Q: What chemical problem does this site pose for an antibody?

A: The target is the biotin carboxyl carrier protein subunit of a bacterial acetyl-CoA carboxylase. The site mixes strands and loops, with greasy side chains beside charged ones, so a binder must cover nonpolar surface without stranding charges or backbone groups. All structures and outcomes here are computed predictions, and real binding may differ.

Q: These are the sequences, numbered sequentially along each chain.

Target: MSKIVAVMAGNVYQILVKPGDQVEAGQNVVVLESMKMEIAITVGSGGTVKEVIVSEGDFVNEGDLLIELE

Starting antibody: VH: EVQLVESGGGVVQPGGSLRLSCAASGFTFDNLGSHWVRQAPGKGLEWVSVIRGSEGKTYYADSVKGRFSISRDDSKNSLYLQMNSLRTEDTALYYCAKAETHPSDYPGVGIVGMAVWGQGTTVTVSS VL: QSVLTQPPSASGTPGQRVTISCSGSSSNIGRYRVNWYQQLPGTAPKLLIYSNNYRPSGVPDRFSGSKSGTSASLAISGLQSEDEADYYCAAREDSTDLVFGGGTKLTVL

Computed backbone of the complex, before any changes:
Amino acid sequence: MSKIVAVMAGNVYQILVKPGDQVEAGQNVVVLESMKMEIAITVGSGGTVKEVIVSEGDFVNEGDLLIELE
Amino acid sequence: EVQLVESGGGVVQPGGSLRLSCAASGFTFDNLGSHWVRQAPGKGLEWVSVIRGSEGKTYYADSVKGRFSISRDDSKNSLYLQMNSLRTEDTALYYCAKAETHPSDYPGVGIVGMAVWGQGTTVTVSS
Amino acid sequence: QSVLTQPPSASGTPGQRVTISCSGSSSNIGRYRVNWYQQLPGTAPKLLIYSNNYRPSGVPDRFSGSKSGTSASLAISGLQSEDEADYYCAAREDSTDLVFGGGTKLTVL
């Protein structure tokens, strides 16, 4: 079970996946607004999205859980 | 090679309808943002619409709200623009454009920008 | 009436440095980063600068961008004849998602 976490603090701007989706290594899964930039967070390893922990508009700190993979 | 190819343009009378298509090759459409941008003859670029996010949210320029509808068909790897109640001021070259990520100073983090454009399809609205 | 204001034209001779300005407001450039697009005659736009000052692969380093307050600037050093094109700034806008500048036609004399 892999966990995708915020690499820096920011606001969740876009969620790009939903539960049940198949994702591949390097795929974009969440866009954060951080330091006035729109930054995309990728998965390191492929898998099936189990749960999306965050909602658009949420503030997250570095290390906060965004997405769980199966 | 990554490409976007638009089609479906033509000549229509005011009040008419057209459906534009944009086929992607060399990549698949994703949820990062897929746009239509138009350019009237001799004029600048005007953003028209986007579909983005996992829920397929859509946004439109005020000039086209209620008349145009953007959609995406993942099975055909294609983006569409349904244009209804066309007006002469809708005459333009219509581009399909796709947001992609670009390198940043942080490993595993990409910066979003609109990097892939098609060559456009021409819509002429005249009586 | 573009939300982002650019001079309609600019010119220079080969080897010179030219700047193109882009003026916005607190609802766009003041809050969000600026991209620049180059449109060569008869072609589709091409991403030239992203996130104020980054260059995509294949864009020469004589193109540079900057931002201060609600304004942005594109600089082209060592101007070449193939730089003759239309240049557009673009930014996210609170009310409409994305806005473009009116464009600047650069002539290389």

The first trial changes G to M at heavy-chain position 53, K to N at heavy-chain 57, R to Y at light-chain 31 and R to F at light-chain 92. What happens?

A: G53 and R31 only graze the target. K57 forms a salt bridge with target E56, while R92 pairs with target E33 and E38 and hydrogen-bonds to Y13. The modelled interaction gets weaker, with no reliable pose. Lost charge pairs are a plausible cause, and the starting design remains the current lead.

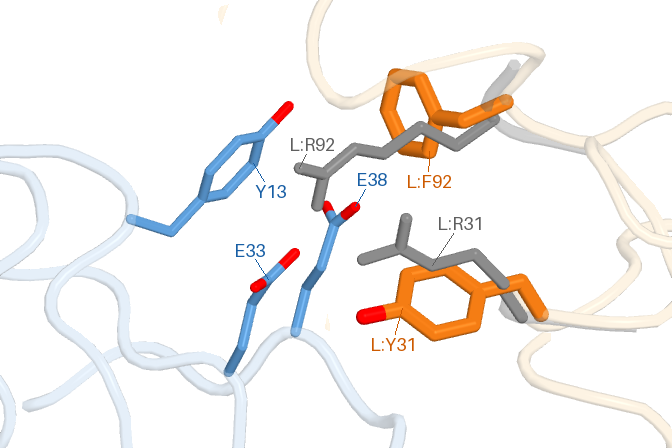
Light-chain R to F at 92 and R to Y at 31, overlaid on the earlier pose near target Y13, E33 and E38, with old side chains gray, new ones orange and target residues blue. These views use one predicted model apiece and draw its polar contacts as dashes; the discussion ignores those that don't recur across predictions.

Q: What about S to V at heavy-chain position 54?

A: This CDR-H2 serine hydrogen-bonds to the backbone of target I15 and rests against L16 and V17. The change is predicted to boost binding and joins the current lead. Valine keeps the backbone-to-backbone bond and extends its packing to target I15 and K18. Covering this largely nonpolar stretch probably outweighs losing the hydroxyl, and light-chain R33's lost contact with target K36.

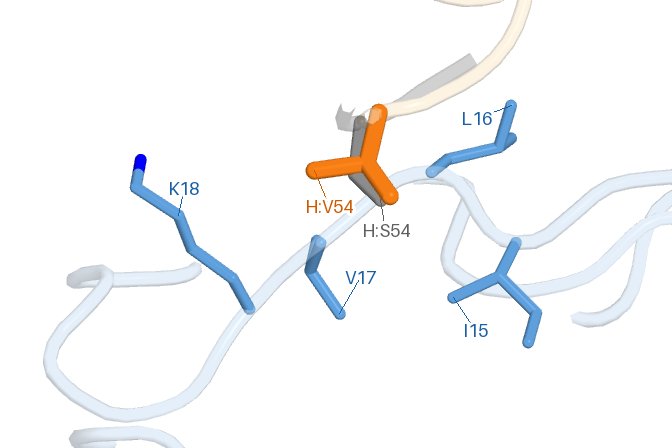
Heavy-chain S to V at 54, with target I15, L16, V17 and K18.

Q: Next come heavy-chain L to F at position 32, G to L at 53 and Y to F at 106, with light-chain R to H at 33.

A: In order, the old residues contact target L16, Q14, M8, and the M35 backbone and M37. The modelled interface deteriorates sharply, leaving no trustworthy pose. Extra bulk at 32 and 53 may crowd the site, but no change is isolated.

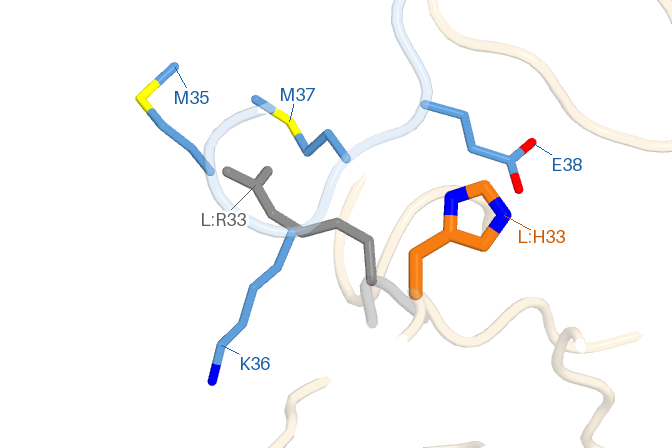
Light-chain R to H at 33, with target M35, K36, M37 and E38.

Q: And V to G at heavy-chain position 112?

A: This CDR-H3 valine lies against target V31 and E38, and pairs its backbone with E38. The modelled interaction gets much weaker, and the pose becomes uncertain. Glycine removes the packing and probably loosens the extended backbone needed for pairing.

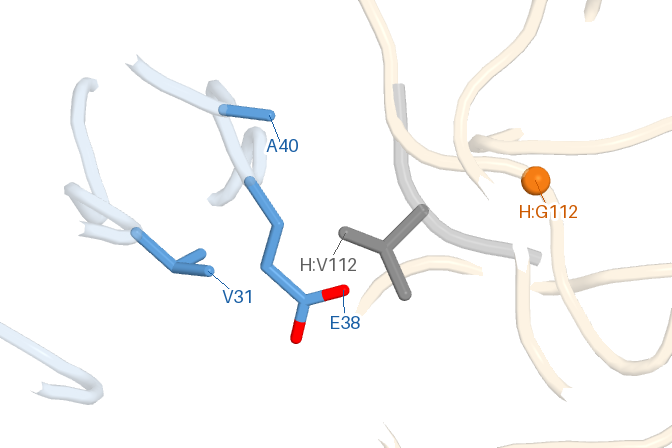
Heavy-chain V to G at 112, with target V31, E38 and A40.

Q: How does R to I at light-chain position 92 fare?

A: The CDR-L3 arginine leans on target Y13 and forms salt bridges with E33 and E38. Replacing it is predicted to diminish binding greatly. No dependable pose emerges, likely because isoleucine offers those carboxylates neither charge nor hydrogen bonds.

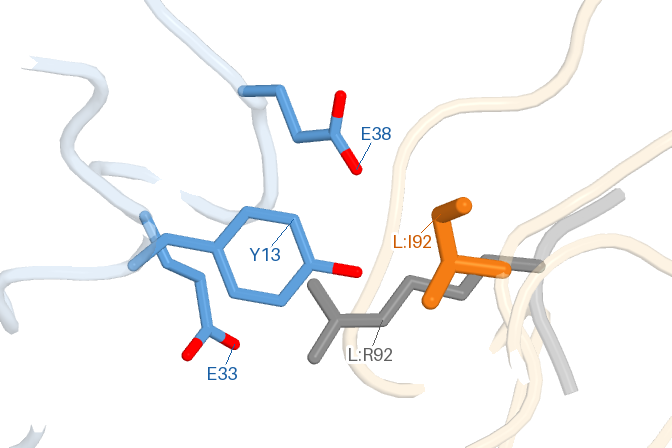
Light-chain R to I at 92, with target Y13, E33 and E38.

Q: Suppose heavy-chain G to S at position 108, V to D at 109 and I to F at 111 accompany light-chain R to L at 92.

A: G108 skims target A40 and T42, V109 meets V7 and I39, I111 meets M37, and R92 holds the same glutamates. The modelled interface deteriorates badly, with no settled pose. Losing arginine could suffice, though aspartate also seems ill suited to a greasy patch.

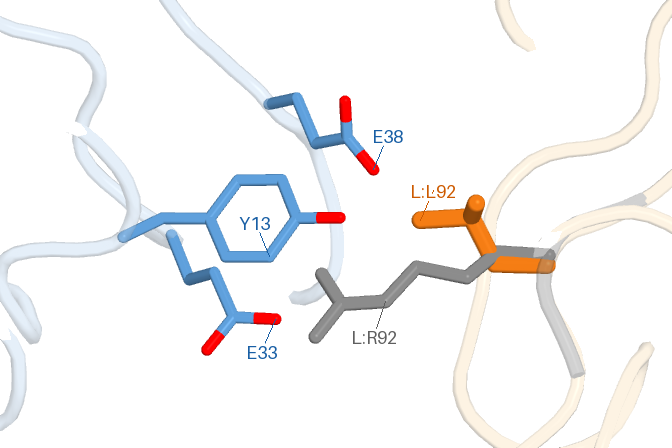
Light-chain R to L at 92, overlaid on the earlier pose near target Y13, E33 and E38.

Q: What of G to K at heavy-chain position 53 with G to E at light-chain 30?

A: These glycines use their backbones to hydrogen-bond to target Q14 and K36, respectively. Together the changes are predicted to diminish binding severely, and the antibody cannot be placed reliably. Either site may lack room for a long, charged side chain.

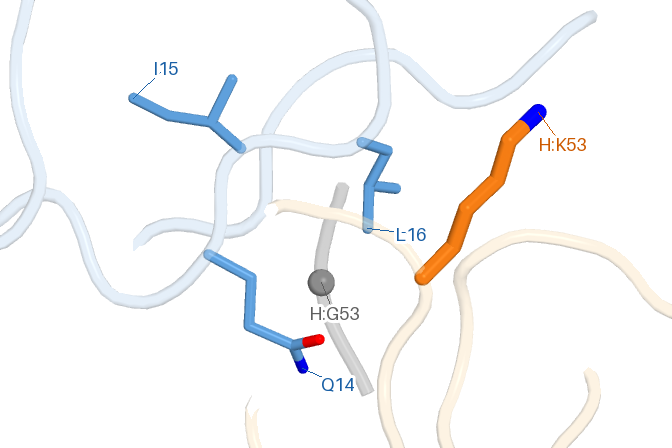
Heavy-chain G to K at 53, overlaid on the earlier pose near target Q14, I15 and L16.

Q: And S to R at light-chain position 95?

A: The serine makes no lasting target contact. Predicted binding is essentially unchanged, so the current lead stays. Arginine finds no partner either, which probably explains the indifference, although light-chain R92 gains a hydrogen bond to target Y13.

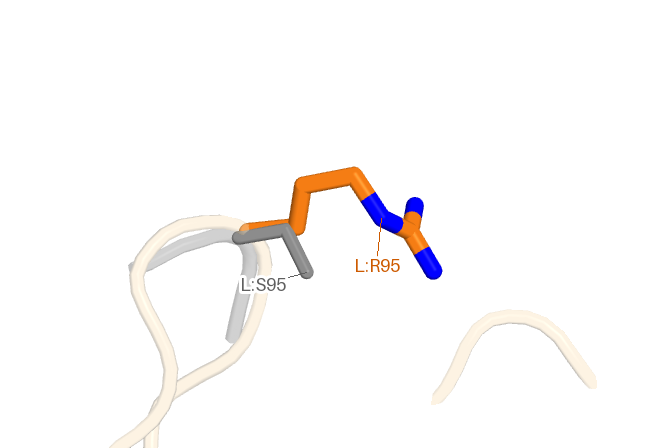
Light-chain S to R at 95, with no target residue near enough to draw.

Q: Another trial combines heavy-chain G to S at position 53, Y to I at 106 and G to A at 110 with light-chain R to T at 33.

A: G53 bonds to target Q14, Y106 rests on M8, G110 pairs with the A40 backbone, and R33 contacts M35 and M37. The modelled interaction gets much stronger, and all four changes enter the current lead.

S53 adds a hydrogen bond to target E56, which also gains a salt bridge from heavy-chain R52. A110 keeps the backbone pairing, I106 hardly reaches M8, and T33 nestles against target K36 and M37. Light-chain R92 loses its bridge to target E38. The richer network around E56 may drive the gain, but no single change can take credit.

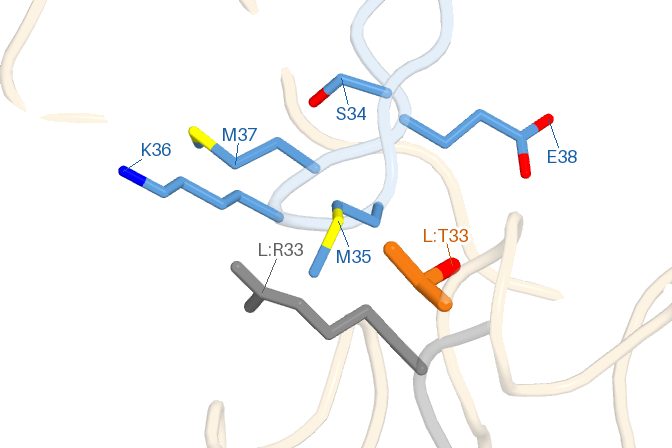
Light-chain R to T at 33, with target S34 through E38.

Q: What follows from heavy-chain N to W at position 31, L to N at 32, R to Q at 52 and A to S at 110?

A: N31 and L32 flank target L16, R52 engages Y13, Q14 and E56, and A110 pairs with A40. The modelled interface deteriorates greatly, without a credible pose. Losing both the charge at 52 and the nonpolar cover at 32 could explain it.

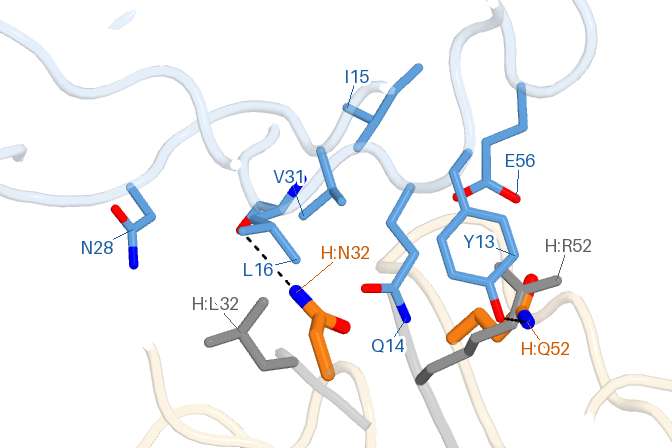
Heavy-chain R to Q at 52 and L to N at 32, with target residues including Y13, Q14, L16 and E56.

Q: How about E to R at heavy-chain position 55 with R to G at light-chain 31?

A: E55 has no persistent target contact, and R31 brushes target S34 and M35. This pair is predicted to diminish binding substantially. R55 finds no partner, and G31 only grazes target K36. Heavy-chain R52 loses its bridge to target E56 as other contacts shift, so the harm may be indirect.

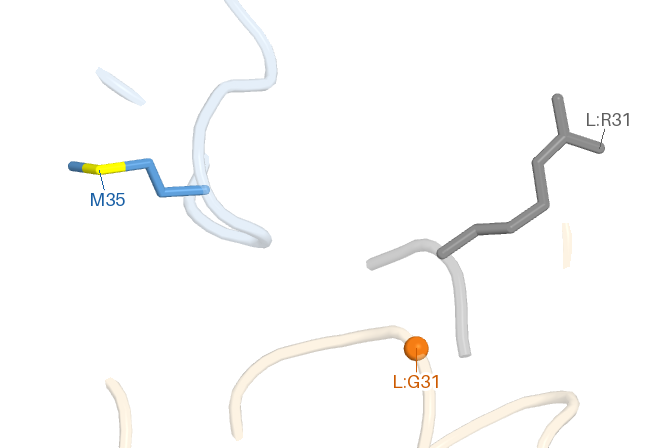
Light-chain R to G at 31, with target M35.

Q: And T to Y at light-chain position 33?

A: The CDR-L1 threonine sits against target K36 and M37. With tyrosine, the modelled interaction gets far weaker. It hydrogen-bonds to target E38 and the K36 backbone, yet heavy-chain R52, I111 and V112 lose contacts with target E56, M37 and I39, respectively. The ring probably wins its local bonds by displacing the heavy chain.

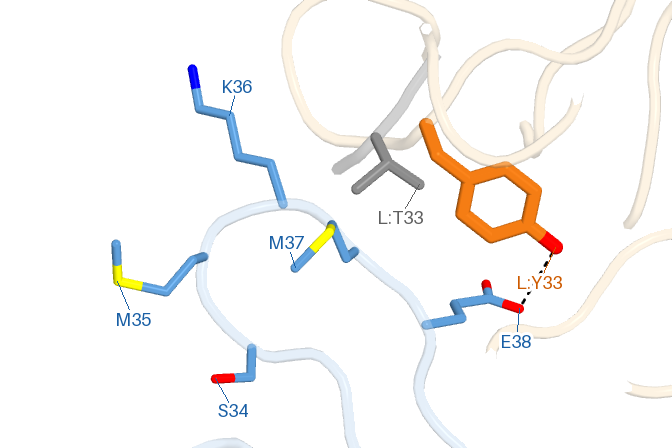
Light-chain T to Y at 33, with target S34 through E38.

Q: What does H to F at heavy-chain position 102 do alongside R to G at light-chain 31?

A: H102 has no stable target contact, and R31 skims target S34 and M35. The modelled interface deteriorates. F102 stays clear of the target and G31 grazes K36, while heavy-chain I111 and V112 lose their packing against target M37 and I39. Both variants with G31 fare worse, hinting that it unsettles the fit, though it never appears alone.

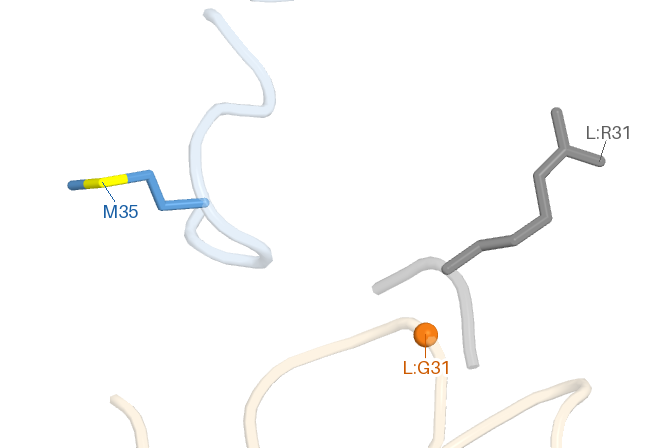
Light-chain R to G at 31, beside target M35.

Q: And H to F at heavy-chain position 102 with Y to S at light-chain 32?

A: H102 again starts without a partner, while Y32 presses on target E33. The combination is predicted to boost binding and becomes the current lead. F102 still makes no steady contact, and S32 only brushes the target. However, light-chain N52 gains a hydrogen bond to the target K36 backbone, and R92 recovers its bridge to target E38. Removing the ring may let the light chain settle closer, though F102 could contribute.

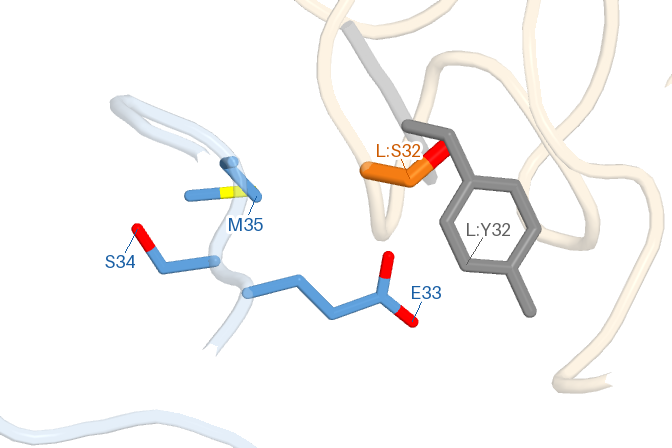
Light-chain Y to S at 32, with target E33, S34 and M35.

Q: Consider heavy-chain I to N at position 111 with light-chain T to S at 33, S to R at 51 and R to G at 92.

A: I111 and T33 cover target M37, S51 bonds to the E38 backbone, and R92 engages Y13, E33 and E38. The modelled interaction gets much weaker, with no convincing pose. Uncovering the methionine and abandoning the glutamates are both likely costs.

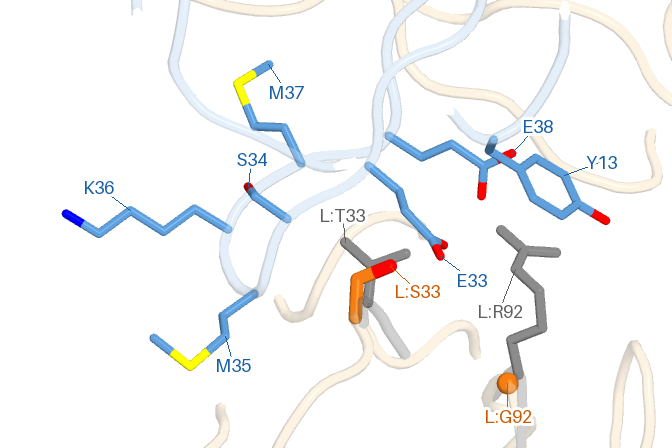
Light-chain T to S at 33 and R to G at 92, overlaid on the earlier pose near target Y13, E33, M37 and E38.

Q: Which design is best overall?

A: It is the one carrying heavy-chain S53, V54, F102, I106 and A110 with light-chain S32 and T33. Its predicted binding is far stronger than at the start, and its pose is confident.

Final antibody: VH: EVQLVESGGGVVQPGGSLRLSCAASGFTFDNLGSHWVRQAPGKGLEWVSVIRSVEGKTYYADSVKGRFSISRDDSKNSLYLQMNSLRTEDTALYYCAKAETFPSDIPGVAIVGMAVWGQGTTVTVSS VL: QSVLTQPPSASGTPGQRVTISCSGSSSNIGRSTVNWYQQLPGTAPKLLIYSNNYRPSGVPDRFSGSKSGTSASLAISGLQSEDEADYYCAAREDSTDLVFGGGTKLTVL

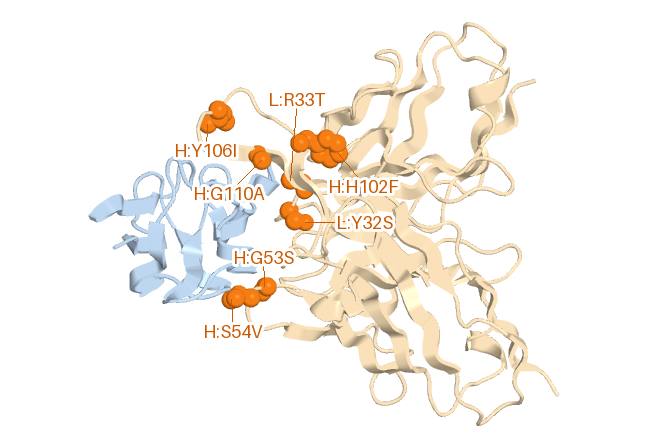
The final complex, with the target pale blue, the antibody pale orange and changed side chains as orange spheres.

Q: What does this target want from a binder?

A: The predictions favor backbone pairing from heavy-chain 54 to target I15, and from heavy-chain 108, 110 and 112 to target T42, A40 and E38. Valine suits heavy-chain 54 and 112. The best design also has nonpolar side chains at heavy-chain 32, 109 and 111, covering target L16, I39 and M37.

Acidic patches appear to want positive partners: light-chain R92 for target E33 and E38, and heavy-chain R52 and K57, assisted by S53, for target E56.

The clearest things to avoid are a nonpolar replacement at light-chain 92, glycine at heavy-chain 112 and tyrosine at light-chain 33, where compact threonine is favored. Long side chains at heavy-chain 53 and glycine at light-chain 31 also look unfavorable, though that evidence comes only from combined changes.